Mutations in a nanobody designed against a Myxococcia anti-sigma factor antagonist

The site on this target, an anti-sigma factor antagonist from Myxococcia, posed a problem of mixed chemistry. A binder had to cover hydrophobic side chains between a strand and a helix while accommodating acidic residues on one side and an arginine on the other. The binder was a 122-residue nanobody, numbered here sequentially along its chain. All structures were computed, and every gain, loss or retention of binding was a prediction rather than a measurement.

Target sequence: MLKHELTEQAGVVVLRVQEENLDALTVPEARLLVEQLVERGGIKVVFEMSAVKVIDSSGVAIIVSLFKRLRALGGAVRVAGVAGQPKDIFAMLRLDQALPIFPTADEALKGF

Starting nanobody: DVQLVESGGGSVQAGGSLRLSCAASGRDIFSYNFAWFRQAPGKEREFVVAILQLGFRFSYADSVKGRFTISVDNAKDTVYLQMNSLKPEDTAVYYCAATENIYSRLDDLDYWGLGTQVTVSS

Backbone model:
Amino acid sequence: MLKHELTEQAGVVVLRVQEENLDALTVPEARLLVEQLVERGGIKVVFEMSAVKVIDSSGVAIIVSLFKRLRALGGAVRVAGVAGQPKDIFAMLRLDQALPIFPTADEALKGF
Amino acid sequence: DVQLVESGGGSVQAGGSLRLSCAASGRDIFSYNFAWFRQAPGKEREFVVAILQLGFRFSYADSVKGRFTISVDNAKDTVYLQMNSLKPEDTAVYYCAATENIYSRLDDLDYWGLGTQVTVSS
């Protein structure tokens, strides 16, 4: 099972990924968690990835998939803790303009 | 099977905060639903908060909603109870409890810790 911490703050589910790599080796387990979030439907989620040091295209795809699928169901996703190599990847793919990204989960929770 | 050991209890003044931990050993922690219960002297054990891990559903007793938060960290095999804005009526022994996550409800919790004392003084 993907290493993670799960909590809820004021009706917003906070999923903190505790893996250093979000890539083809870990994404299958991340998909299991994403499917559970999507099954809830129209919920608000903070996807906290400050522990993630390395992300590849499959890791990016799973985050984008979560964002699009929850939005389609009336929910929402905010991303927190994007730093280092993931930040460079997000900027390269212009995801910093397409996704609501915040420095910390606390900031992502404000006004959510 | 899972074994549960609570820690982090103690004495705190009203308005304060305390974080309880429940170390879970045995199988993968994601295989279980978790709950916190409490029992004050002379009272029946009462529900505090729970998480049903399949579907990521959270449930809170009305008396603690907005003040208490449950979290589950499978990297540390630990369940937490963050207690804020504590009141004297929160004084109790707090128990961590679990059942296999295939159950959609918490009526019959199979595994219990021995409890940790929380005392909130005026």

In the starting model, the nanobody's framework ran alongside a target strand, with backbone hydrogen bonds from Val72 to target Leu6 and from Asn74 to target His4. In CDR2, Ile51, Phe56 and Phe58 gathered around target Leu6, and Phe56 also reached the helix at Leu33, Gln36 and Leu37. Phe30 of CDR1 rested on target Met1, His4 and Leu33. Like charges lay close together where binder Arg57 met target Arg40 and binder Asp73 met target Glu5. This design served as the first lead, and each trial mutated the current lead.

Trial 1. The I51F and G55Y variant, set against the current lead, was a weaker predicted binder. Phe51 lay against target Leu6, as the isoleucine had. Gly55 had only grazed target Gln36 and Arg40, whereas Tyr55 rested on Glu39 and Arg40. Elsewhere, binder Phe30 lost target Leu33, and binder Asn74 lost its packing and a hydrogen bond with His4. The added aromatic bulk may have shifted the nanobody, though neither mutation could be blamed individually. Both were discarded.

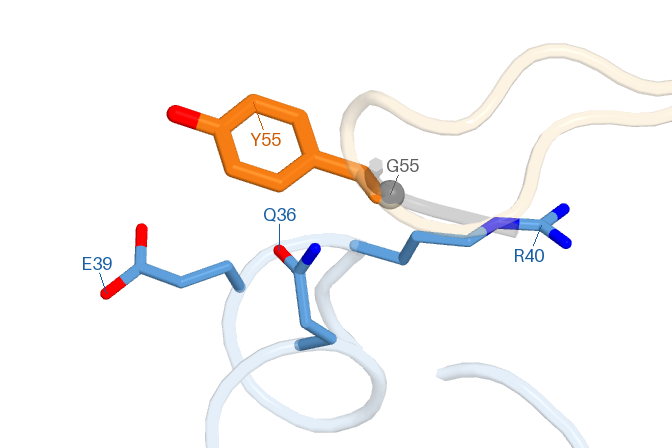
G55Y near target Gln36, Glu39 and Arg40, with the old side chain in gray, the new one in orange and target residues in blue. In every panel, a dashed line is a polar contact in that particular model; the discussion ignores those that don't recur across predictions.

Trial 2. Predicted binding after Q53N and F56I was greatly reduced, and no reliable bound arrangement emerged. Binder Gln53 had only brushed target Gln36, but Phe56 had bridged Leu6 on the strand and Leu33, Gln36 and Leu37 on the helix. A smaller, branched isoleucine might not span that gap, although the shortening of residue 53 could also have contributed. The lead was unchanged.

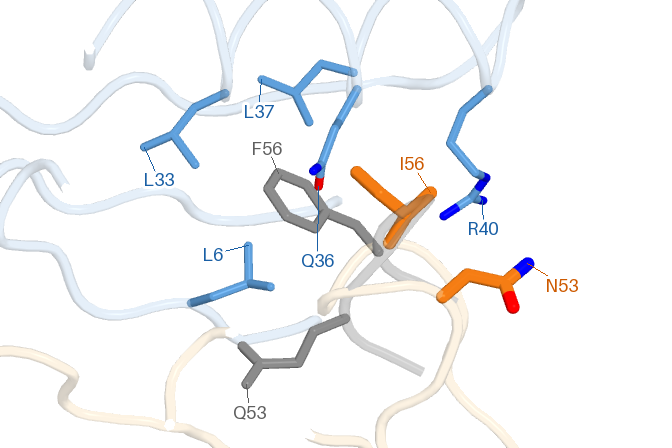
F56I and Q53N, overlaid on the earlier design's pose, with target Leu6, Leu33, Gln36, Leu37 and Arg40.

Trial 3. There was reason to expect that R57Y with F58L would make binding much weaker. The variant could not be placed on the target with confidence. Replacing binder Arg57 removed a positive charge beside target Arg40, which in principle should help, but it also replaced a side chain that lay against that residue. Phe58 had covered target Leu6, Thr7 and Glu8, and leucine offers a smaller surface than a flat ring. The two effects could not be separated, and the pair was dropped.

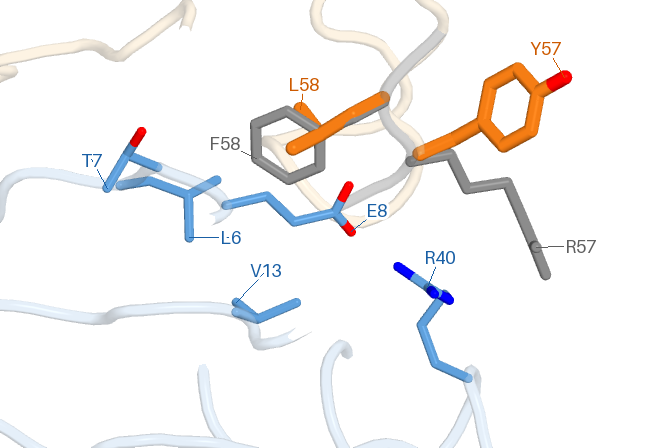
F58L and R57Y, overlaid on the earlier design's pose, with target Leu6, Thr7, Glu8, Val13 and Arg40.

Trial 4. The Q53L mutation was predicted to be strongly destabilizing for binding, leaving no dependable model of the complex. Binder Gln53 had made only marginal contact with target Gln36, so the contacts did not explain a loss this large. Its amide may have supported the shape of CDR2 in a way that leucine could not. Gln53 was retained.

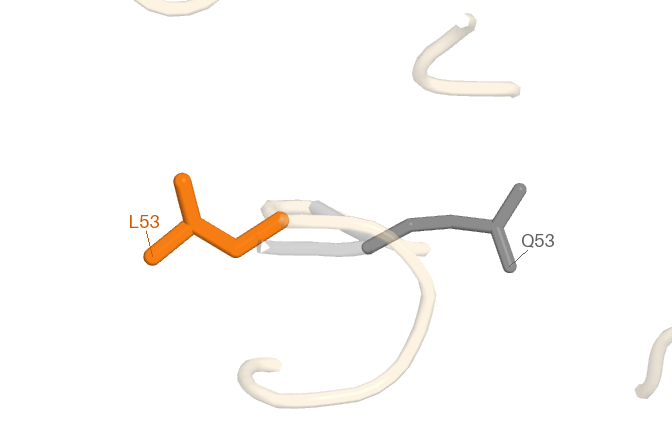
Q53L, overlaid on the earlier design's pose, with no target residue close enough to be drawn.

Trial 5. The F56Y variant was a far weaker predicted binder than the current lead, and its position on the target was uncertain. The mutation added only a hydroxyl to a ring that had sat among target Leu6, Leu33 and Leu37. Burying a polar group among leucines is costly unless it finds a hydrogen-bond partner, which plausibly accounted for the result. Phe56 stayed.

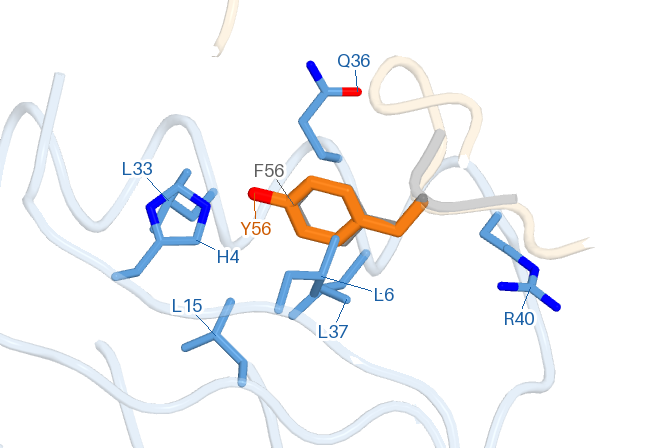
F56Y with target His4, Leu6, Leu15, Leu33, Gln36, Leu37 and Arg40.

Trial 6. Binding after L54Q was computed to fall sharply, with no trustworthy pose. Binder Leu54 had lain at the edge of the interface, just touching target Gln36. Glutamine could in principle have hydrogen-bonded to that residue, and the slight original contact offered no explanation for the loss. The mutation was not kept.

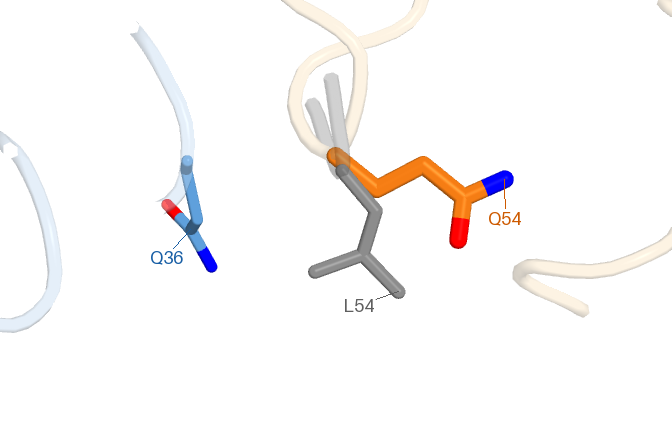
L54Q beside target Gln36.

Trial 7. R57K was expected to make binding much weaker, and the modelled complex was unreliable. Binder Arg57 had rested against target Arg40 despite their shared charge. Flat guanidinium groups can stack on one another, whereas lysine keeps the repulsion without the flat surface. Such stacking was one possible reason to prefer arginine here, and Arg57 remained.

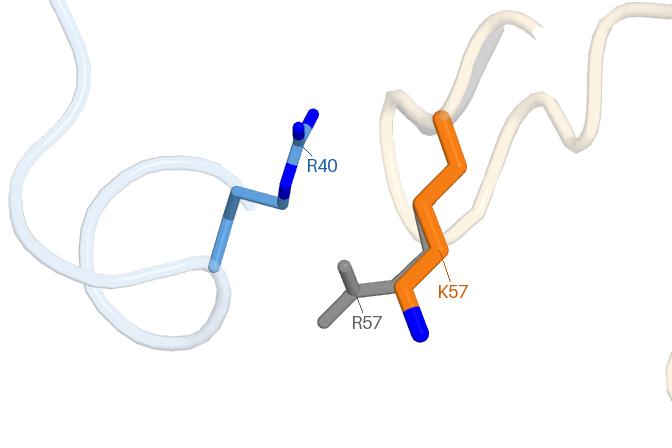
R57K beside target Arg40.

Trial 8. L52R was predicted to stabilize binding. Neither leucine nor arginine at this CDR2 position made a persistent contact with the target, and the only change noted elsewhere was that binder Asn74 no longer packed against target His4. The contacts therefore did not explain the gain. An indirect effect on the loop, or a benefit from replacing a hydrophobic side chain with a well-hydrated one, was possible. The L52R design became the current lead.

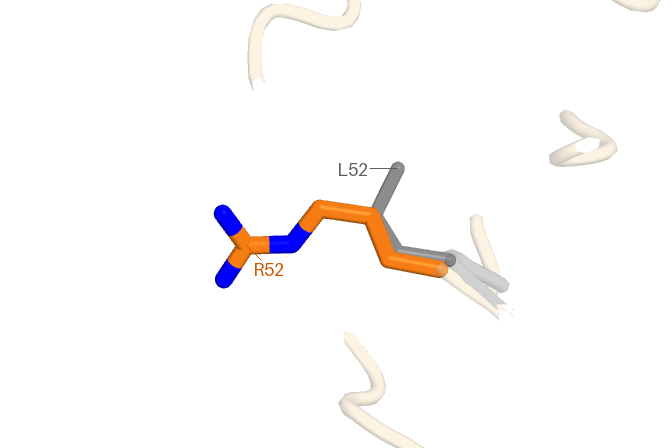
L52R, with no target residue close enough to be drawn.

Trial 9. The F56Y variant, now carrying Arg52, was a weaker predicted binder than the current lead. This time the complex could be modelled. Tyr56 kept its contacts with target Leu6, Gln36 and Leu37 and its backbone hydrogen bond to Arg40, but it lost Leu33. As in trial 5, the hydroxyl appeared to suit this hydrophobic patch poorly, and phenylalanine was retained.

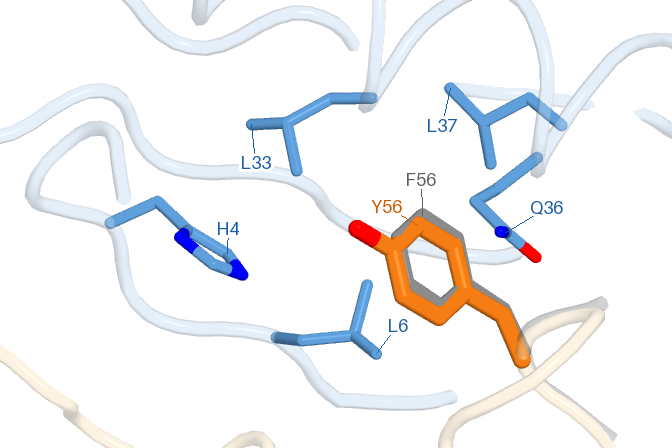
F56Y with target His4, Leu6, Leu33, Gln36 and Leu37.

Trial 10. Predicted binding after Q53L and L54R was greatly reduced. Binder Arg54 formed a salt bridge with target Glu39, where the leucine had merely grazed Gln36. Residue 53 kept a faint contact with target Leu6 but lost the one with Gln36. Binder Ile51 also came away from Leu6, and hydrogen bonds were lost from the Gly55 backbone to target Gln36 and from Tyr60 to target Glu8. The new ion pair evidently did not compensate for the wider disturbance, and the variant was discarded.

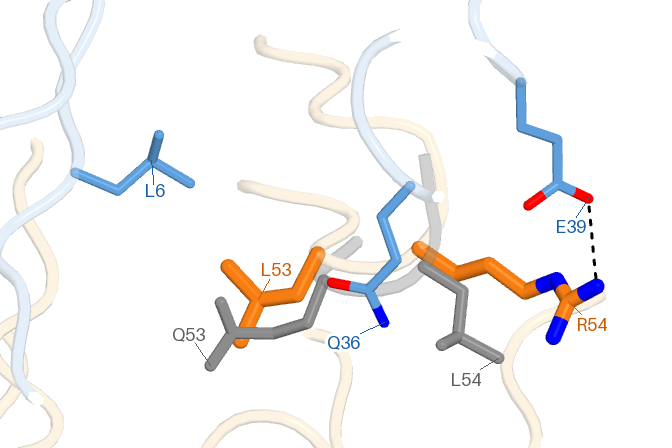
Q53L and L54R with target Leu6, Gln36 and Glu39.

Trial 11. There was reason to expect that Q53L alone would make binding of the current lead much weaker. No confident placement was obtained. Binder Gln53 only skimmed target Leu6 and Gln36, so direct contacts again gave little explanation. The result echoed trial 4 and suggested that Q53L was sufficient to account for the loss in trial 10. The lead kept its glutamine.

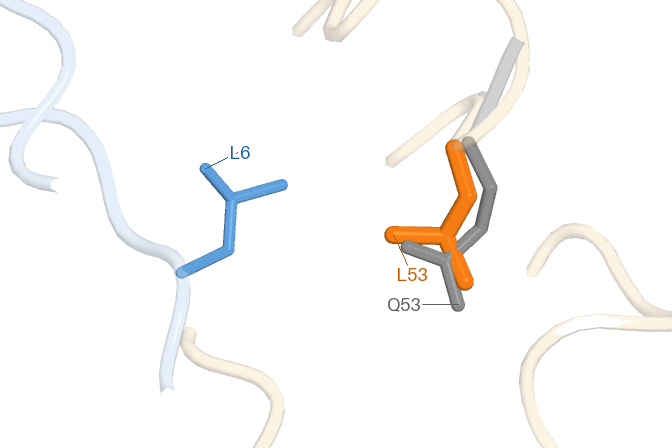
Q53L near target Leu6.

Trial 12. L109I, in CDR3, was computed to be destabilizing for binding. Neither residue made lasting contact with the target, so the interface did not account for the decline. Isoleucine branches closer to the backbone than leucine and may have altered the nanobody's own packing. The mutation was set aside.

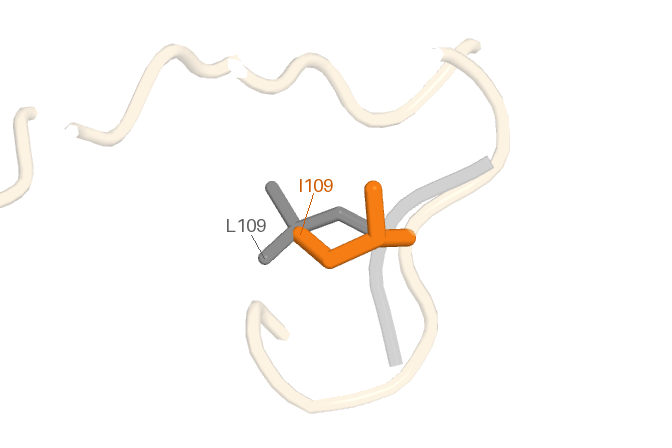
L109I, with no target residue close enough to be drawn.

Trial 13. The D108A and L109I variant, compared with the current lead, was a weaker predicted binder. Both CDR3 positions lacked stable target contacts before and after mutation. Because L109I alone had also lowered predicted binding, no separate effect could be assigned to removing the charge of Asp108. Neither mutation was carried forward.

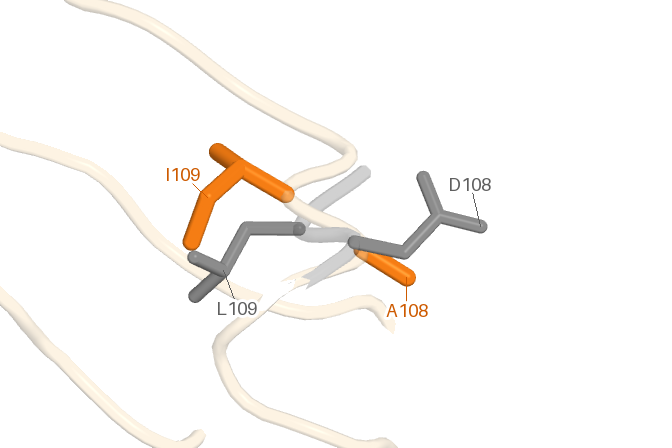
D108A and L109I, with no target residue close enough to be drawn.

Trial 14. Binding after I102V was predicted to be essentially unchanged. The mutation trimmed a methyl group from a CDR3 residue that had no consistent contact with the target in either form. A neutral result fitted so conservative a change outside the interface, and the lead kept Ile102.

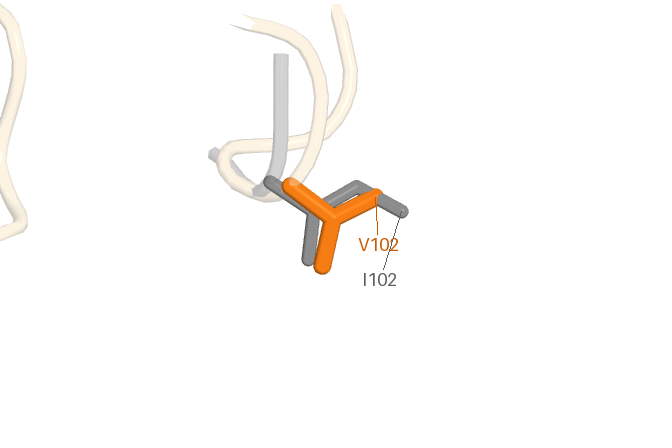
I102V, with no target residue close enough to be drawn.

Trial 15. L54R with G55L was expected to make binding stronger. Binder Arg54 only brushed target Gln36, as the leucine had, and the salt bridge of trial 10 did not appear. The backbone hydrogen bond of residue 55 moved from target Gln36 to Arg40. Binder Phe56 exchanged its own backbone hydrogen bond to Arg40 for packing against it, Phe30 gained contact with Gln36, and Phe58 lost contact with Leu6. The loop seemed to have settled more favorably against the helix, although the credit could not be divided between the mutations. Both entered the current lead.

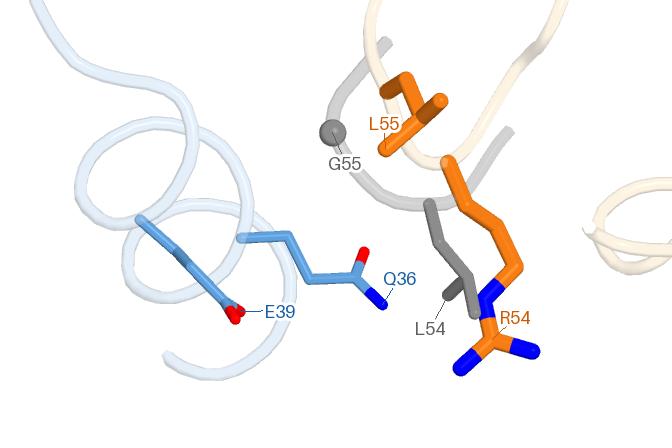
G55L and L54R with target Gln36 and Glu39.

Trial 16. The combination of F30Q and I51Y was predicted to be strongly destabilizing for binding and gave no credible bound structure. Binder Phe30 had lain across target Met1, His4 and Gln36, and Ile51 against Leu6. Glutamine removed an aromatic surface, while tyrosine brought bulk and a hydroxyl to a hydrophobic contact. Either could have been responsible, and both were rejected.

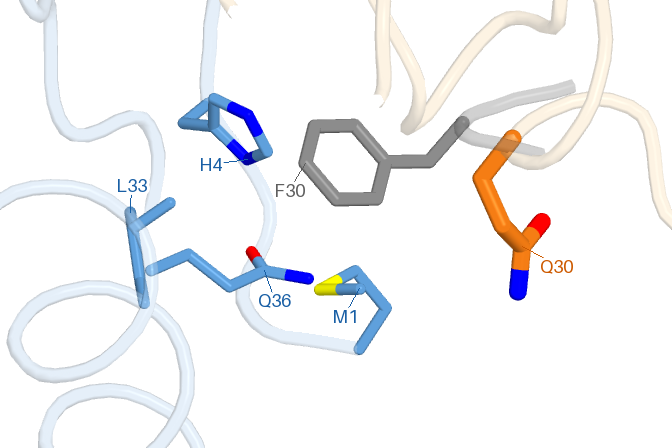
F30Q with target Met1, His4, Leu33 and Gln36.

Trial 17. The I51K variant, set against the current lead, was a far weaker predicted binder, with no well-defined pose. Lysine put a charge where binder Ile51 had met target Leu6, probably at a high cost in lost hydration. Taken with the paired mutations to phenylalanine and tyrosine, this suggested a preference for a compact nonpolar side chain. Ile51 was kept.

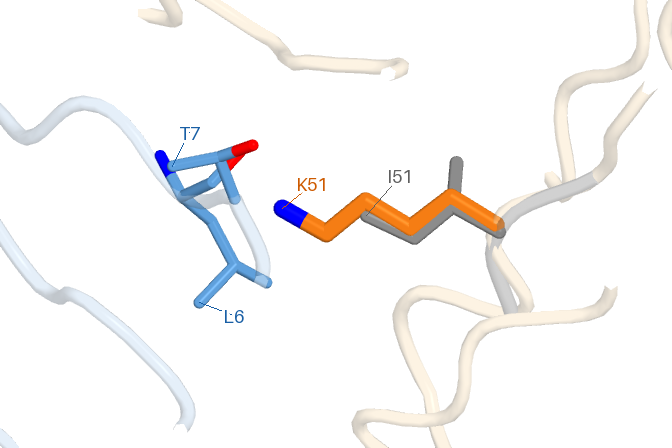
I51K, overlaid on the earlier design's pose, with target Leu6 and Thr7.

Trial 18. Predicted binding after L55T and F58D dropped steeply, and the nanobody could not be positioned reliably. Binder Phe58 had covered target Thr7 and Glu8, so aspartate both removed the ring and placed a negative charge near a glutamate. Threonine, branched next to the main chain, might also have disturbed the backbone hydrogen bond from residue 55 to target Arg40. The contributions were not separable, and the lead stood.

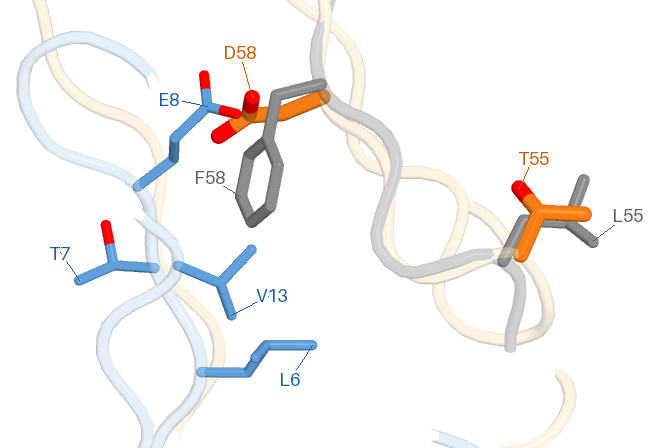
F58D and L55T, overlaid on the earlier design's pose, with target Leu6, Thr7, Glu8 and Val13.

The best design overall was that of trial 15, carrying L52R, L54R and G55L. It was predicted to bind far better than the starting nanobody, and its interface was modelled with confidence.

Final nanobody: DVQLVESGGGSVQAGGSLRLSCAASGRDIFSYNFAWFRQAPGKEREFVVAIRQRLFRFSYADSVKGRFTISVDNAKDTVYLQMNSLKPEDTAVYYCAATENIYSRLDDLDYWGLGTQVTVSS

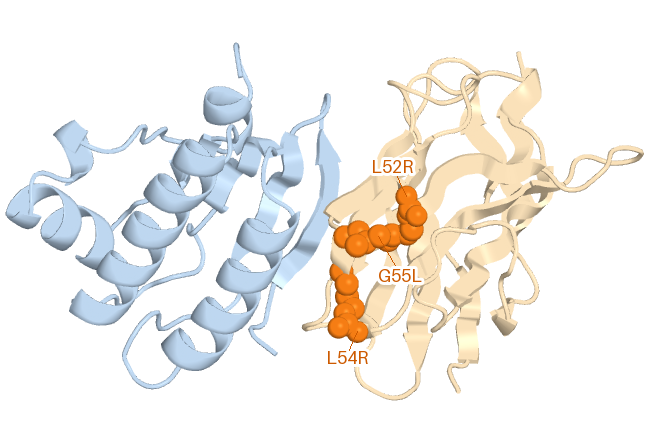
The final complex, with the target in pale blue, the binder in pale orange and side chains that differ from the start as orange spheres.

The predictions favored a binder that paired with the target's strand and covered the hydrophobic patch beside it. In the final model, binder Ile70, Val72 and Asn74 formed hydrogen bonds along the target from Leu2 to Thr7. Binder Arg19 and Ser71 engaged target Glu5, Tyr60 bonded to Glu8, and Asp73 to Gln18. These framework residues were never mutated, so their side-chain requirements remained untested.

The clearest preferences were for phenylalanine at binder position 56, against target Leu6, Val13, Leu33, Gln36, Leu37 and Arg40, and for a compact hydrophobic residue at 51, against Leu6. Aromatic rings at 30 and 58 also appeared useful, although they were replaced only in paired mutations. The predictions further favored Gln53, Arg57 despite the nearby like charge, Arg52 away from the contacts, and Arg54 together with Leu55 beside the helix. They disfavored a hydroxyl at 56, a charge at 51, leucine at 53, glutamine at 54, lysine at 57 and isoleucine at 109, and they did not reward a design that gained a salt bridge while losing the surrounding packing and hydrogen bonds.